User: Here are the starting sequences.

Target, a cupin from Croceicoccus (possibly one domain): MVVVSESDVMVREPPPHGAIGMSTAYRISDAAPQPRTMEFRRRVLDVGAAIGEHPISHDEVYYVTAGEGVVISDGVEAALKPGMAAYLYEGAVVGMRQTGDAPLSIIIAYPVAAK

Antibody Fv: VH: QVHLVQSGAEVKKPGASVKVSCKASGYTSTDITMHWVRQAPGQRLEWMGWIYPEYGVTRYSQKFQDRVTITRDTSASTAYMELSSLRSEDTAVYYCALRLSGFFSPKSIIWGQGTMVTVSS VL: DIVMTQSPDSLAVSLGERATINCKSSQNLLTSFYGNNYLAWYQQKPGQPPKLLFYWASTRASGVPDRFSGSGSGTDFTLTISSLQAEDVAVYYCHQYKGRRWTFGGGTKVEIK

The two are predicted to dock like this:
């Protein structure tokens, strides 16, 4: 069992995938030793920030814990608010944009091959 | 400057295969998508598929799905398009095109010079 | 797939006159994600690759002369050449890049009248 405080894995960085603005990443599952079969992260997008569109190589979940945003998958958009999640399918072209007047906090979870 | 260089012209017989290469240079991001598009003489541009080179994820046009394979060599910054079971109607110029990610990119799509493939008996 | 329909198929315009090319998509190309449209315009001359004129429907690519303009939103888009020059003789294509698959319009051949 590995117990992680997200404050120990905090990184200030731009959102991934040719993105806009800045974010705070909490790469929680990085504390778990290899091999592991899933990733679990939290990311806070600043006001006006976005994760750029990219294809995903696995199914992926974005779960909103605070703030509001728009997820895009293969050109289809959906608004997300706290308590909502998007289940995203392998091979989709996906992105996530912060909306509203507060930062967007999302939990990101996806499977990986054990290495 | 981002730049795409394709392999040279090819002449093939019906039933053969062709593999066209596209080498990318002048960018620092791996977050790109490489597309393949063809144009037969006097015809419209026709999308064949794309690859996301970082992960090797591909998508193909339904028309070409059974005959096209798009691959990459990340160490050489090169993508490949292979078209099998060639017919005379596959005579066309084949282009690679690179899509750059991001909201503020001044160039979102960059094209290679094209590769003429001629299929004749 | 999203169908892109261009009109007219060919257009003859006198030097210095306005040329107008229309493009219609079978689906809405506007996204609130970017606040813009998944539409590009290209110029293609014989023996050359397509040259990007506009992306996001109306954002000018580098080196594109001011006489060109892109407009429209949603499903209806327009490329305008305000004063046709000899070097503007080409085939023009619209292109949607929404989702996983690209599609192109049939092209509009612009000629000097």
């Amino acid at each position: 069992m590995v117990v992680v405080s997200e404050s120990d894995v905090m990184v200030r960085e731009p959102p991934p995938h040719g993105a806009i603005g800045m974010s705070t990443a909490y790469r929680i599952s990085d504390a778990a030793p290899q091999p592991r079969t899933m990733e679990f992260r939290r990311r806070v997008l600043d006001v006006g920030a976005a994760i750029g569109e990219h294809p995903i190589s696995h199914d992926e979940v974005y779960y909103v814990t605070a703030g509001e945003g728009v997820v895009i998958s293969d050109g289809v958009e959906a608004a997300l608010k706290p308590g909502m999640a998007a289940y995203l399918y392998e091979g989709a072209v996906v992105g996530m944009r912060q909306t509203g007047d507060a930062p967007l906090s999302i939990i990101i979870a996806y499977p990986v091959a054990a290495k | 400057q981002v730049h795409l260089v394709q392999s040279g012209a090819e002449v093939k017989k019906p039933g053969a295969s062709v593999k066209v290469s596209c080498k990318a240079s002048g960018y620092t991001s791996t977050d790109i998508t490489m597309h393949w598009v063809r144009q037969a003489p006097g015809q419209r541009l026709e999308w064949m598929g794309w690859i996301y080179p970082e992960y090797g994820v591909t998508r193909y046009s339904q028309k070409f799905q059974d005959r096209v394979t798009i691959t990459r060599d990340t160490s050489a910054s090169t993508a490949y398009m292979e078209l099998s079971s060639l017919r005379s109607e596959d005579t066309a110029v084949y282009y690679c095109a690179l899509r750059l990610s991001g909201f503020f990119s001044p160039k979102s799509i960059i094209w290679g010079q094209g590769t003429m493939v001629t299929v004749s008996s | 797939d999203i169908v892109m329909t261009q009109s007219p198929d060919s257009l003859a315009v006198s030097l210095g006159e306005r040329a107008t090319i229309n493009c219609k998509s079978s689906q809405n190309l506007l996204t609130s994600f970017y606040g813009n449209n998944y539409l590009a315009w290209y110029q293609q001359k014989p023996g050359q690759p397509p040259k990007l004129l506009f992306y996001w429907a109306s954002t000018r690519a580098s080196g594109v002369p001011d006489r060109f303009s892109g407009s429209g939103s949603g499903t209806d888009f327009t490329l305008t050449i305000s004063s046709l020059q000899a070097e503007d003789v080409a085939v023009y294509y619209c292109h949607q890049y929404k989702g996983r698959r690209w599609t192109f319009g049939g092209g509009t051949k612009v000629e000097i009248k």

Where is the site?

Advisor: It spans strands and loops around H17–I20, A50–S57, V70–E77 and E90–R97. Target residues have no prefix, while H: and L: mark the antibody's heavy and light chains, each numbered sequentially. All structures and outcomes here are model predictions, untested by experiment.

User: What does H:R59G/L:F33H do?

Advisor: It scores far below the start, which remains the working design. Originally, H:R59 in CDR-H2 rests against G91, and L:F33 in CDR-L1 against I72, G95, M96 and R97. The variant has no reliable pose, and either replacement could be responsible.

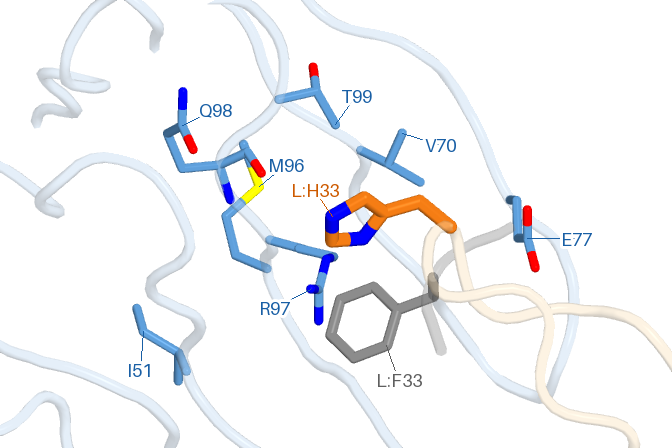
L:F33H overlaid on the earlier pose near M96 and R97, with the old side chain gray, the new orange and target residues blue. Here and below, any dashes link polar atoms that lie close in one sampled model; the text goes by what most predictions agree on, which may be fewer bonds.

User: And H:V57I/L:S32L?

Advisor: This scores above the start and becomes the working design. H:I57 in CDR-H2 touches S57, as valine does. L:L32 in CDR-L1 trades serine's side-chain hydrogen bond to E77 for packing against V70, keeping the backbone bond. That hydrophobic contact may outweigh the losses, which include the L:T31 bond to E77, though neither replacement is tried alone.

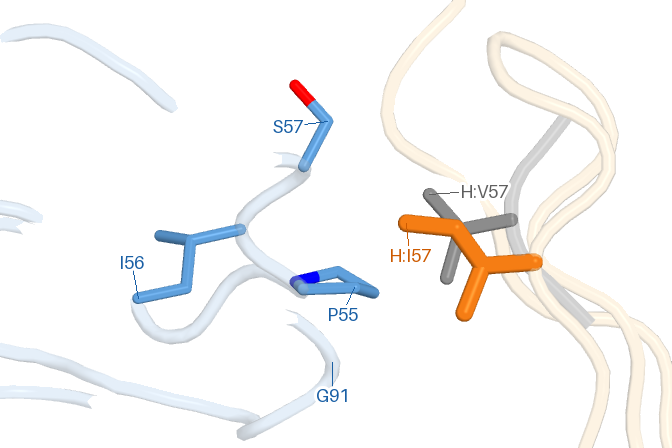
H:V57I beside P55, I56 and S57.

User: What about H:S101L/H:F104S in CDR-H3?

Advisor: The pair scores above the working design and is carried forward. H:S101 touches H54, whereas the larger leucine reaches E53, P55 and V93, plausibly burying more nonpolar surface. H:F104 has no stable contact and its serine only grazes G18. Their separate contributions are unknown.

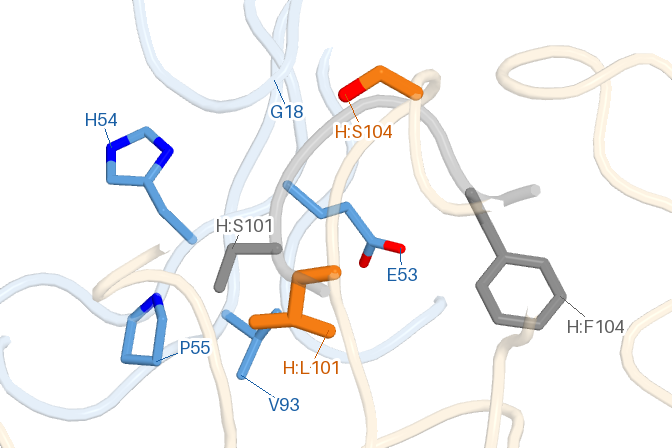
H:S101L/H:F104S with G18, E53, P55 and V93.

User: How does H:Y52D fare?

Advisor: It scores level with the working design and is not kept. Both residues contact P55 from CDR-H2, so the aromatic ring seems unnecessary there.

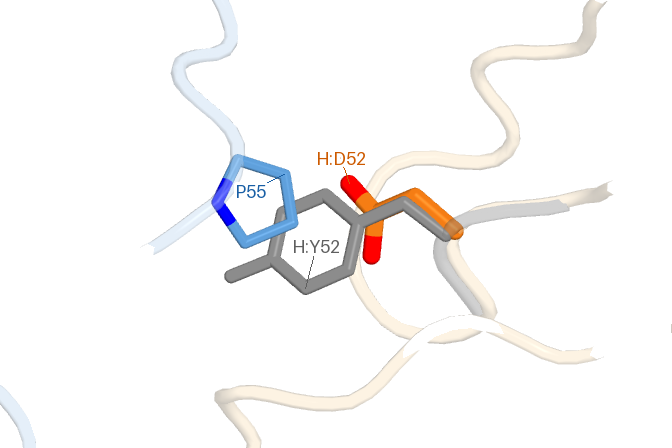
H:Y52D next to P55.

User: And L:T31S in CDR-L1?

Advisor: That scores above the working design and replaces it. Threonine by now only brushes I72 and E77, but serine hydrogen-bonds to E77, and the L:Y34 backbone gains a bond to R97. Shedding the methyl group may help the hydroxyl reach the carboxylate, although H:I57 and L:Y38 lose contacts.

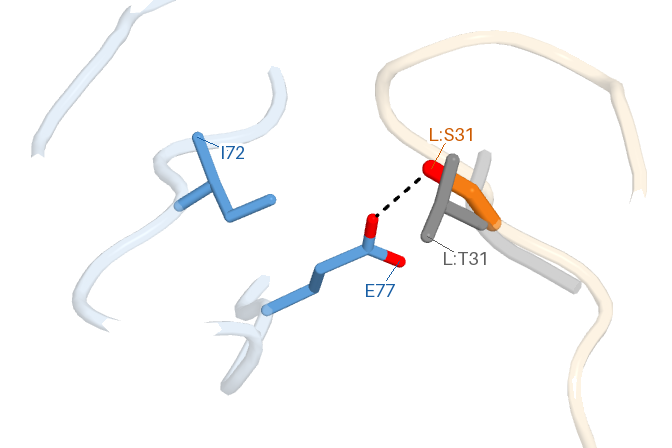
L:T31S with I72 and E77.

User: What happens with L:F33K?

Advisor: It scores far below the working design and is dropped. Phenylalanine lies across I72, G95, M96 and R97, with backbone bonds to E77 and R97. Lysine yields no dependable pose, probably because a flexible, charged chain suits this patch poorly compared with a flat hydrophobic ring.

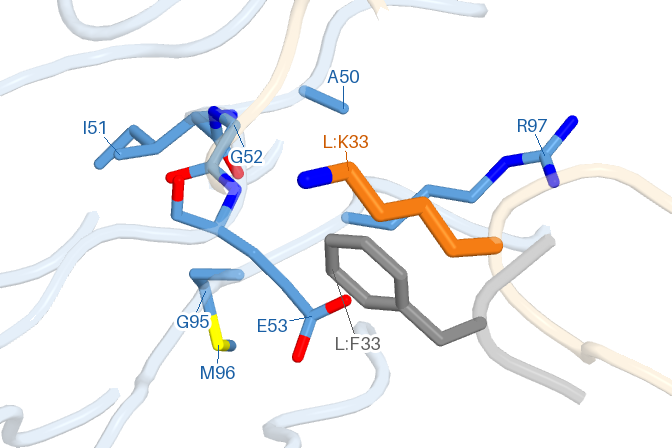
L:F33K overlaid on the earlier pose near G95, M96 and R97.

User: What about H:D31E/L:S31T?

Advisor: This design scores below the working design and is set aside. H:E31 in CDR-H1 preserves aspartate's hydrogen bond and packing with H17. Restoring threonine gives up the E77 bond, and the L:Y34 bond to R97 goes too. The earlier single replacement makes threonine the likelier cause.

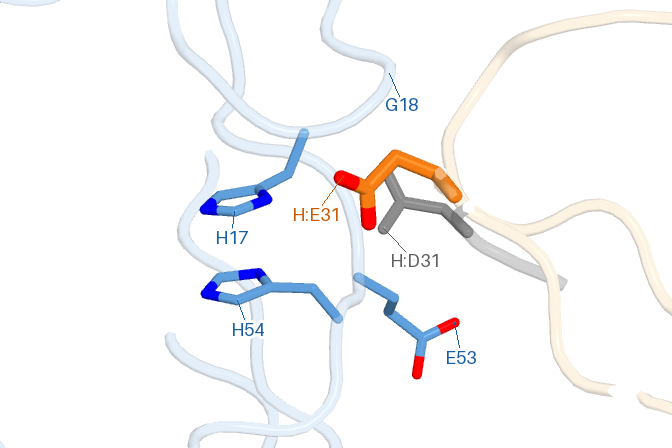
H:D31E near H17 and H54.

User: And H:Y55K in CDR-H2?

Advisor: The score is essentially unchanged, so the working design stays. Tyrosine leans on S57 while lysine finds no lasting partner, suggesting that this contact contributes little.

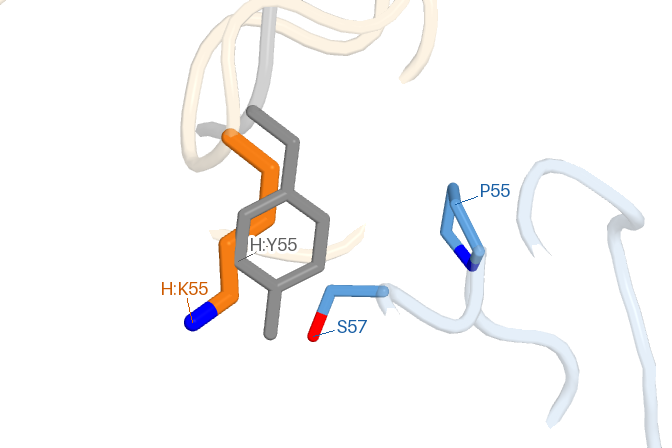
H:Y55K near P55 and S57.

User: How about H:Y52S/H:L101I?

Advisor: It scores on a par with the working design and is not adopted. Serine still touches P55. Isoleucine meets E53, H54 and P55, where leucine in this background contacts just E53, so similarly sized hydrophobic residues appear interchangeable.

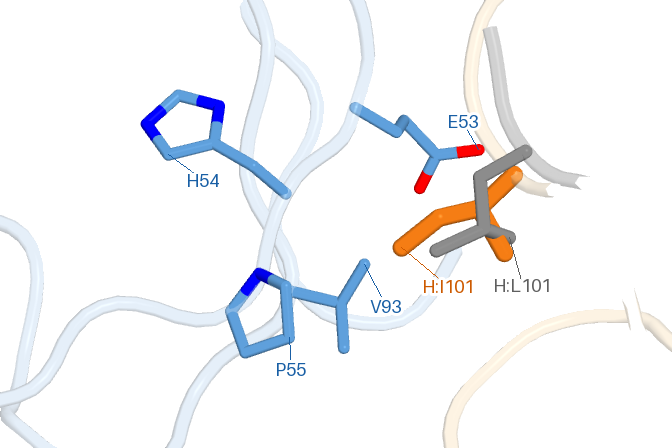
H:L101I among E53, H54, P55 and V93.

User: What does L:G35D do in CDR-L1?

Advisor: It scores about the same and is left out. Like glycine, aspartate only skims R97, forming no salt bridge despite their opposite charges.

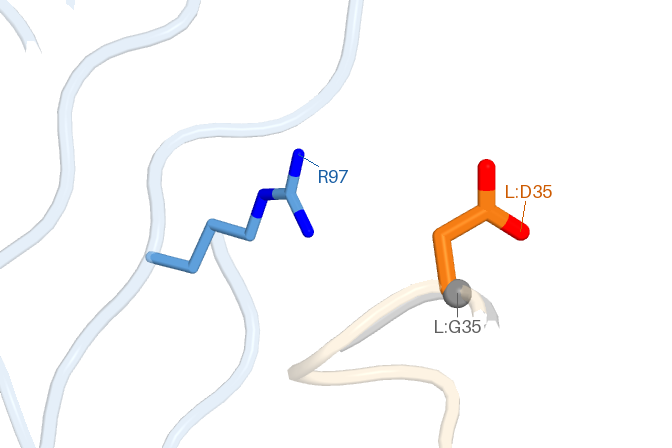
L:G35D near R97.

User: And L:Y34A, next door?

Advisor: Alanine scores above tyrosine, giving a new working design. It surrenders the hydrogen bond and packing with E53 but retains the backbone bond to R97. Meanwhile H:D31 gains H54, and H:I57 gains S57 and E90. Removing the ring may let the heavy chain settle closer.

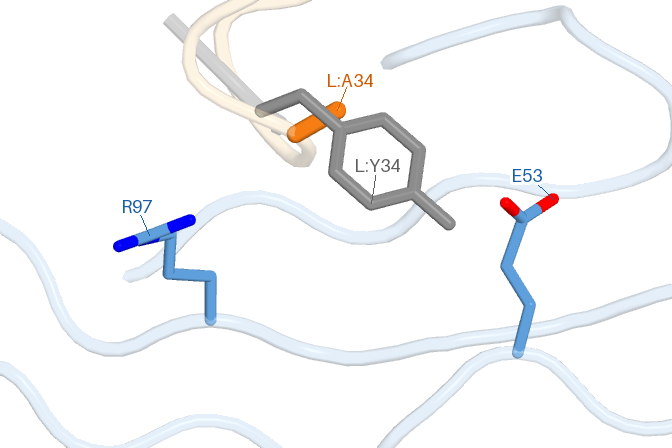
L:Y34A with E53 and R97.

User: What about H:D31N/H:L101V?

Advisor: The pair scores below the working design and is discarded. Asparagine leaves H17 and H54 to bond with the E53 backbone. Valine hardly reaches E53, while leucine here covers E53, H54, P55 and V93. Either the missing charge or the shorter side chain could explain the drop.

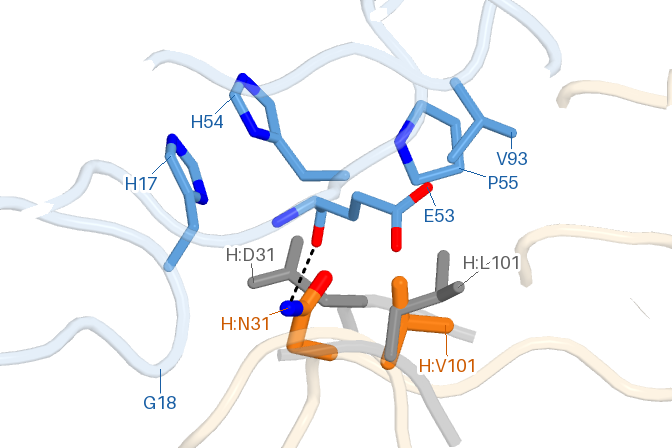
H:D31N/H:L101V with H17, E53, H54, P55 and V93.

User: And H:R59L/L:R100I?

Advisor: This scores below the working design, so both arginines stay. H:L59 loses arginine's hydrogen bond to the E90 backbone and its contact with G91. L:I100 in CDR-L3 still touches D74, but without the salt bridge or backbone bond. Hydrophobic side chains seem poor substitutes at one or both positions.

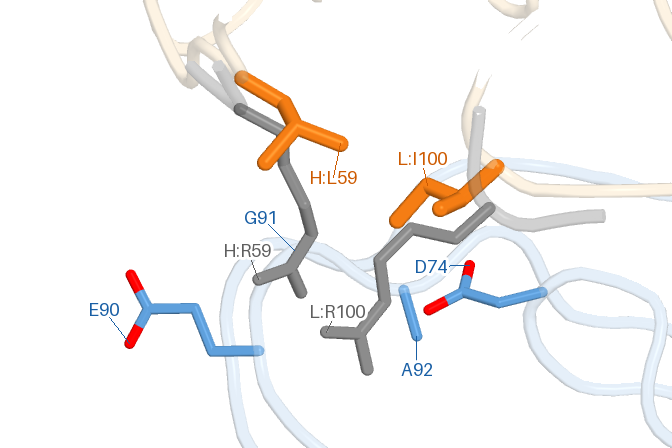
H:R59L/L:R100I with D74, E90 and G91.

User: How does H:Y55K/L:G35Q fare?

Advisor: It scores above the working design and takes its place. Lysine now keeps tyrosine's contact with S57. Glutamine lies against R97, which glycine only grazes, though the L:A34 backbone bond to R97 disappears. Since H:Y55K alone is neutral earlier, glutamine's reach may be what helps, but the backgrounds differ.

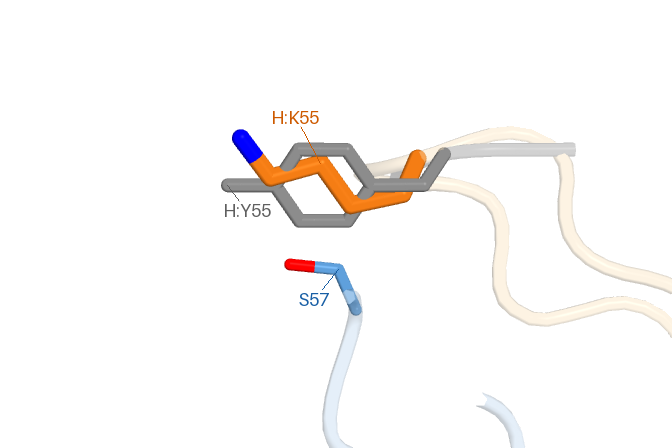
H:Y55K beside S57.

User: What about L:G99P in CDR-L3?

Advisor: Proline scores below glycine and is not retained. It presses against D74 and V93, where glycine just brushes D74, but neighbouring L:K98 loses its backbone bond and packing with G75. The rigid ring may distort the loop.

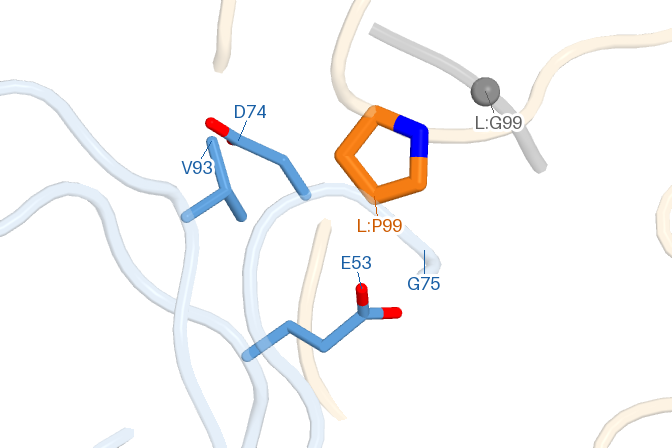
L:G99P near D74, G75 and V93, with the old binder overlaid on the new pose.

User: And H:D31L/H:Y52R?

Advisor: This scores far below the working design, which stands. Leucine still touches H17 and H54 but cannot make aspartate's hydrogen bond to H17. Arginine keeps the P55 contact and adds a bond to the I56 backbone, while the H:I57–S57 contact and L:K98–G75 bond vanish. Lost polarity or added bulk and charge may be responsible, though the contacts do not fully explain so large a fall.

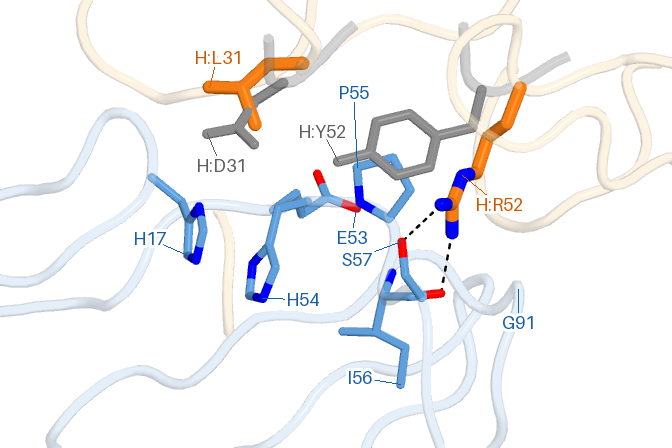
H:D31L/H:Y52R with H17, H54, P55 and I56.

User: Which design is best overall?

Advisor: The one carrying H:Y55K/H:V57I/H:S101L/H:F104S and L:T31S/L:S32L/L:Y34A/L:G35Q scores far above the start, with a confidently predicted interface.

Its sequence: VH: QVHLVQSGAEVKKPGASVKVSCKASGYTSTDITMHWVRQAPGQRLEWMGWIYPEKGITRYSQKFQDRVTITRDTSASTAYMELSSLRSEDTAVYYCALRLLGFSSPKSIIWGQGTMVTVSS VL: DIVMTQSPDSLAVSLGERATINCKSSQNLLSLFAQNNYLAWYQQKPGQPPKLLFYWASTRASGVPDRFSGSGSGTDFTLTISSLQAEDVAVYYCHQYKGRRWTFGGGTKVEIK

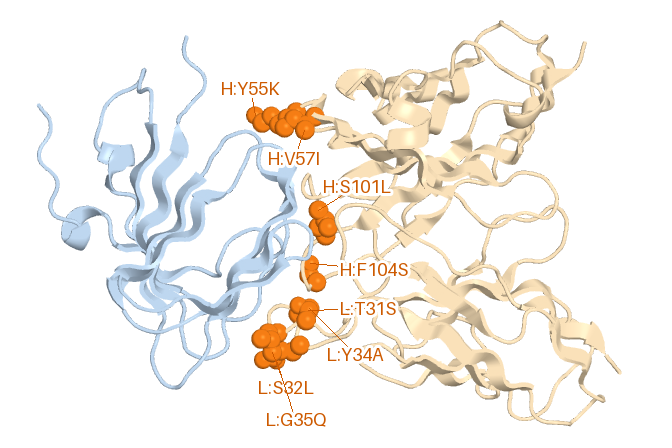
The whole complex, with the target pale blue, the binder pale orange and side chains differing from the start as orange spheres.

User: What does this target want from a binder?

Advisor: The predictions favor a CDR-L1 with phenylalanine at L:33 against I72 and G95–R97, serine at L:31 bonding to E77, and a small residue at L:34. Leucine at L:32 against V70 and glutamine at L:35 against R97 also appear useful. In CDR-H3, they favor a leucine-sized hydrophobic residue at H:101 over E53–P55 and V93, with H:F103 covering A19, I20, A50 and G52.

The best model also pairs H:R99 with E53, L:R100 with D74, H:R59 with the E90 backbone and H:D31 with H17. H:52 tolerates aspartate or serine, and H:55 accepts lysine.

The predictions argue against lysine at L:33, threonine at L:31 and proline at L:99. Less certainly, because the evidence comes from paired replacements, they discourage histidine at L:33, arginine at H:52, valine at H:101, and removing the charges at H:31, H:59 or L:100.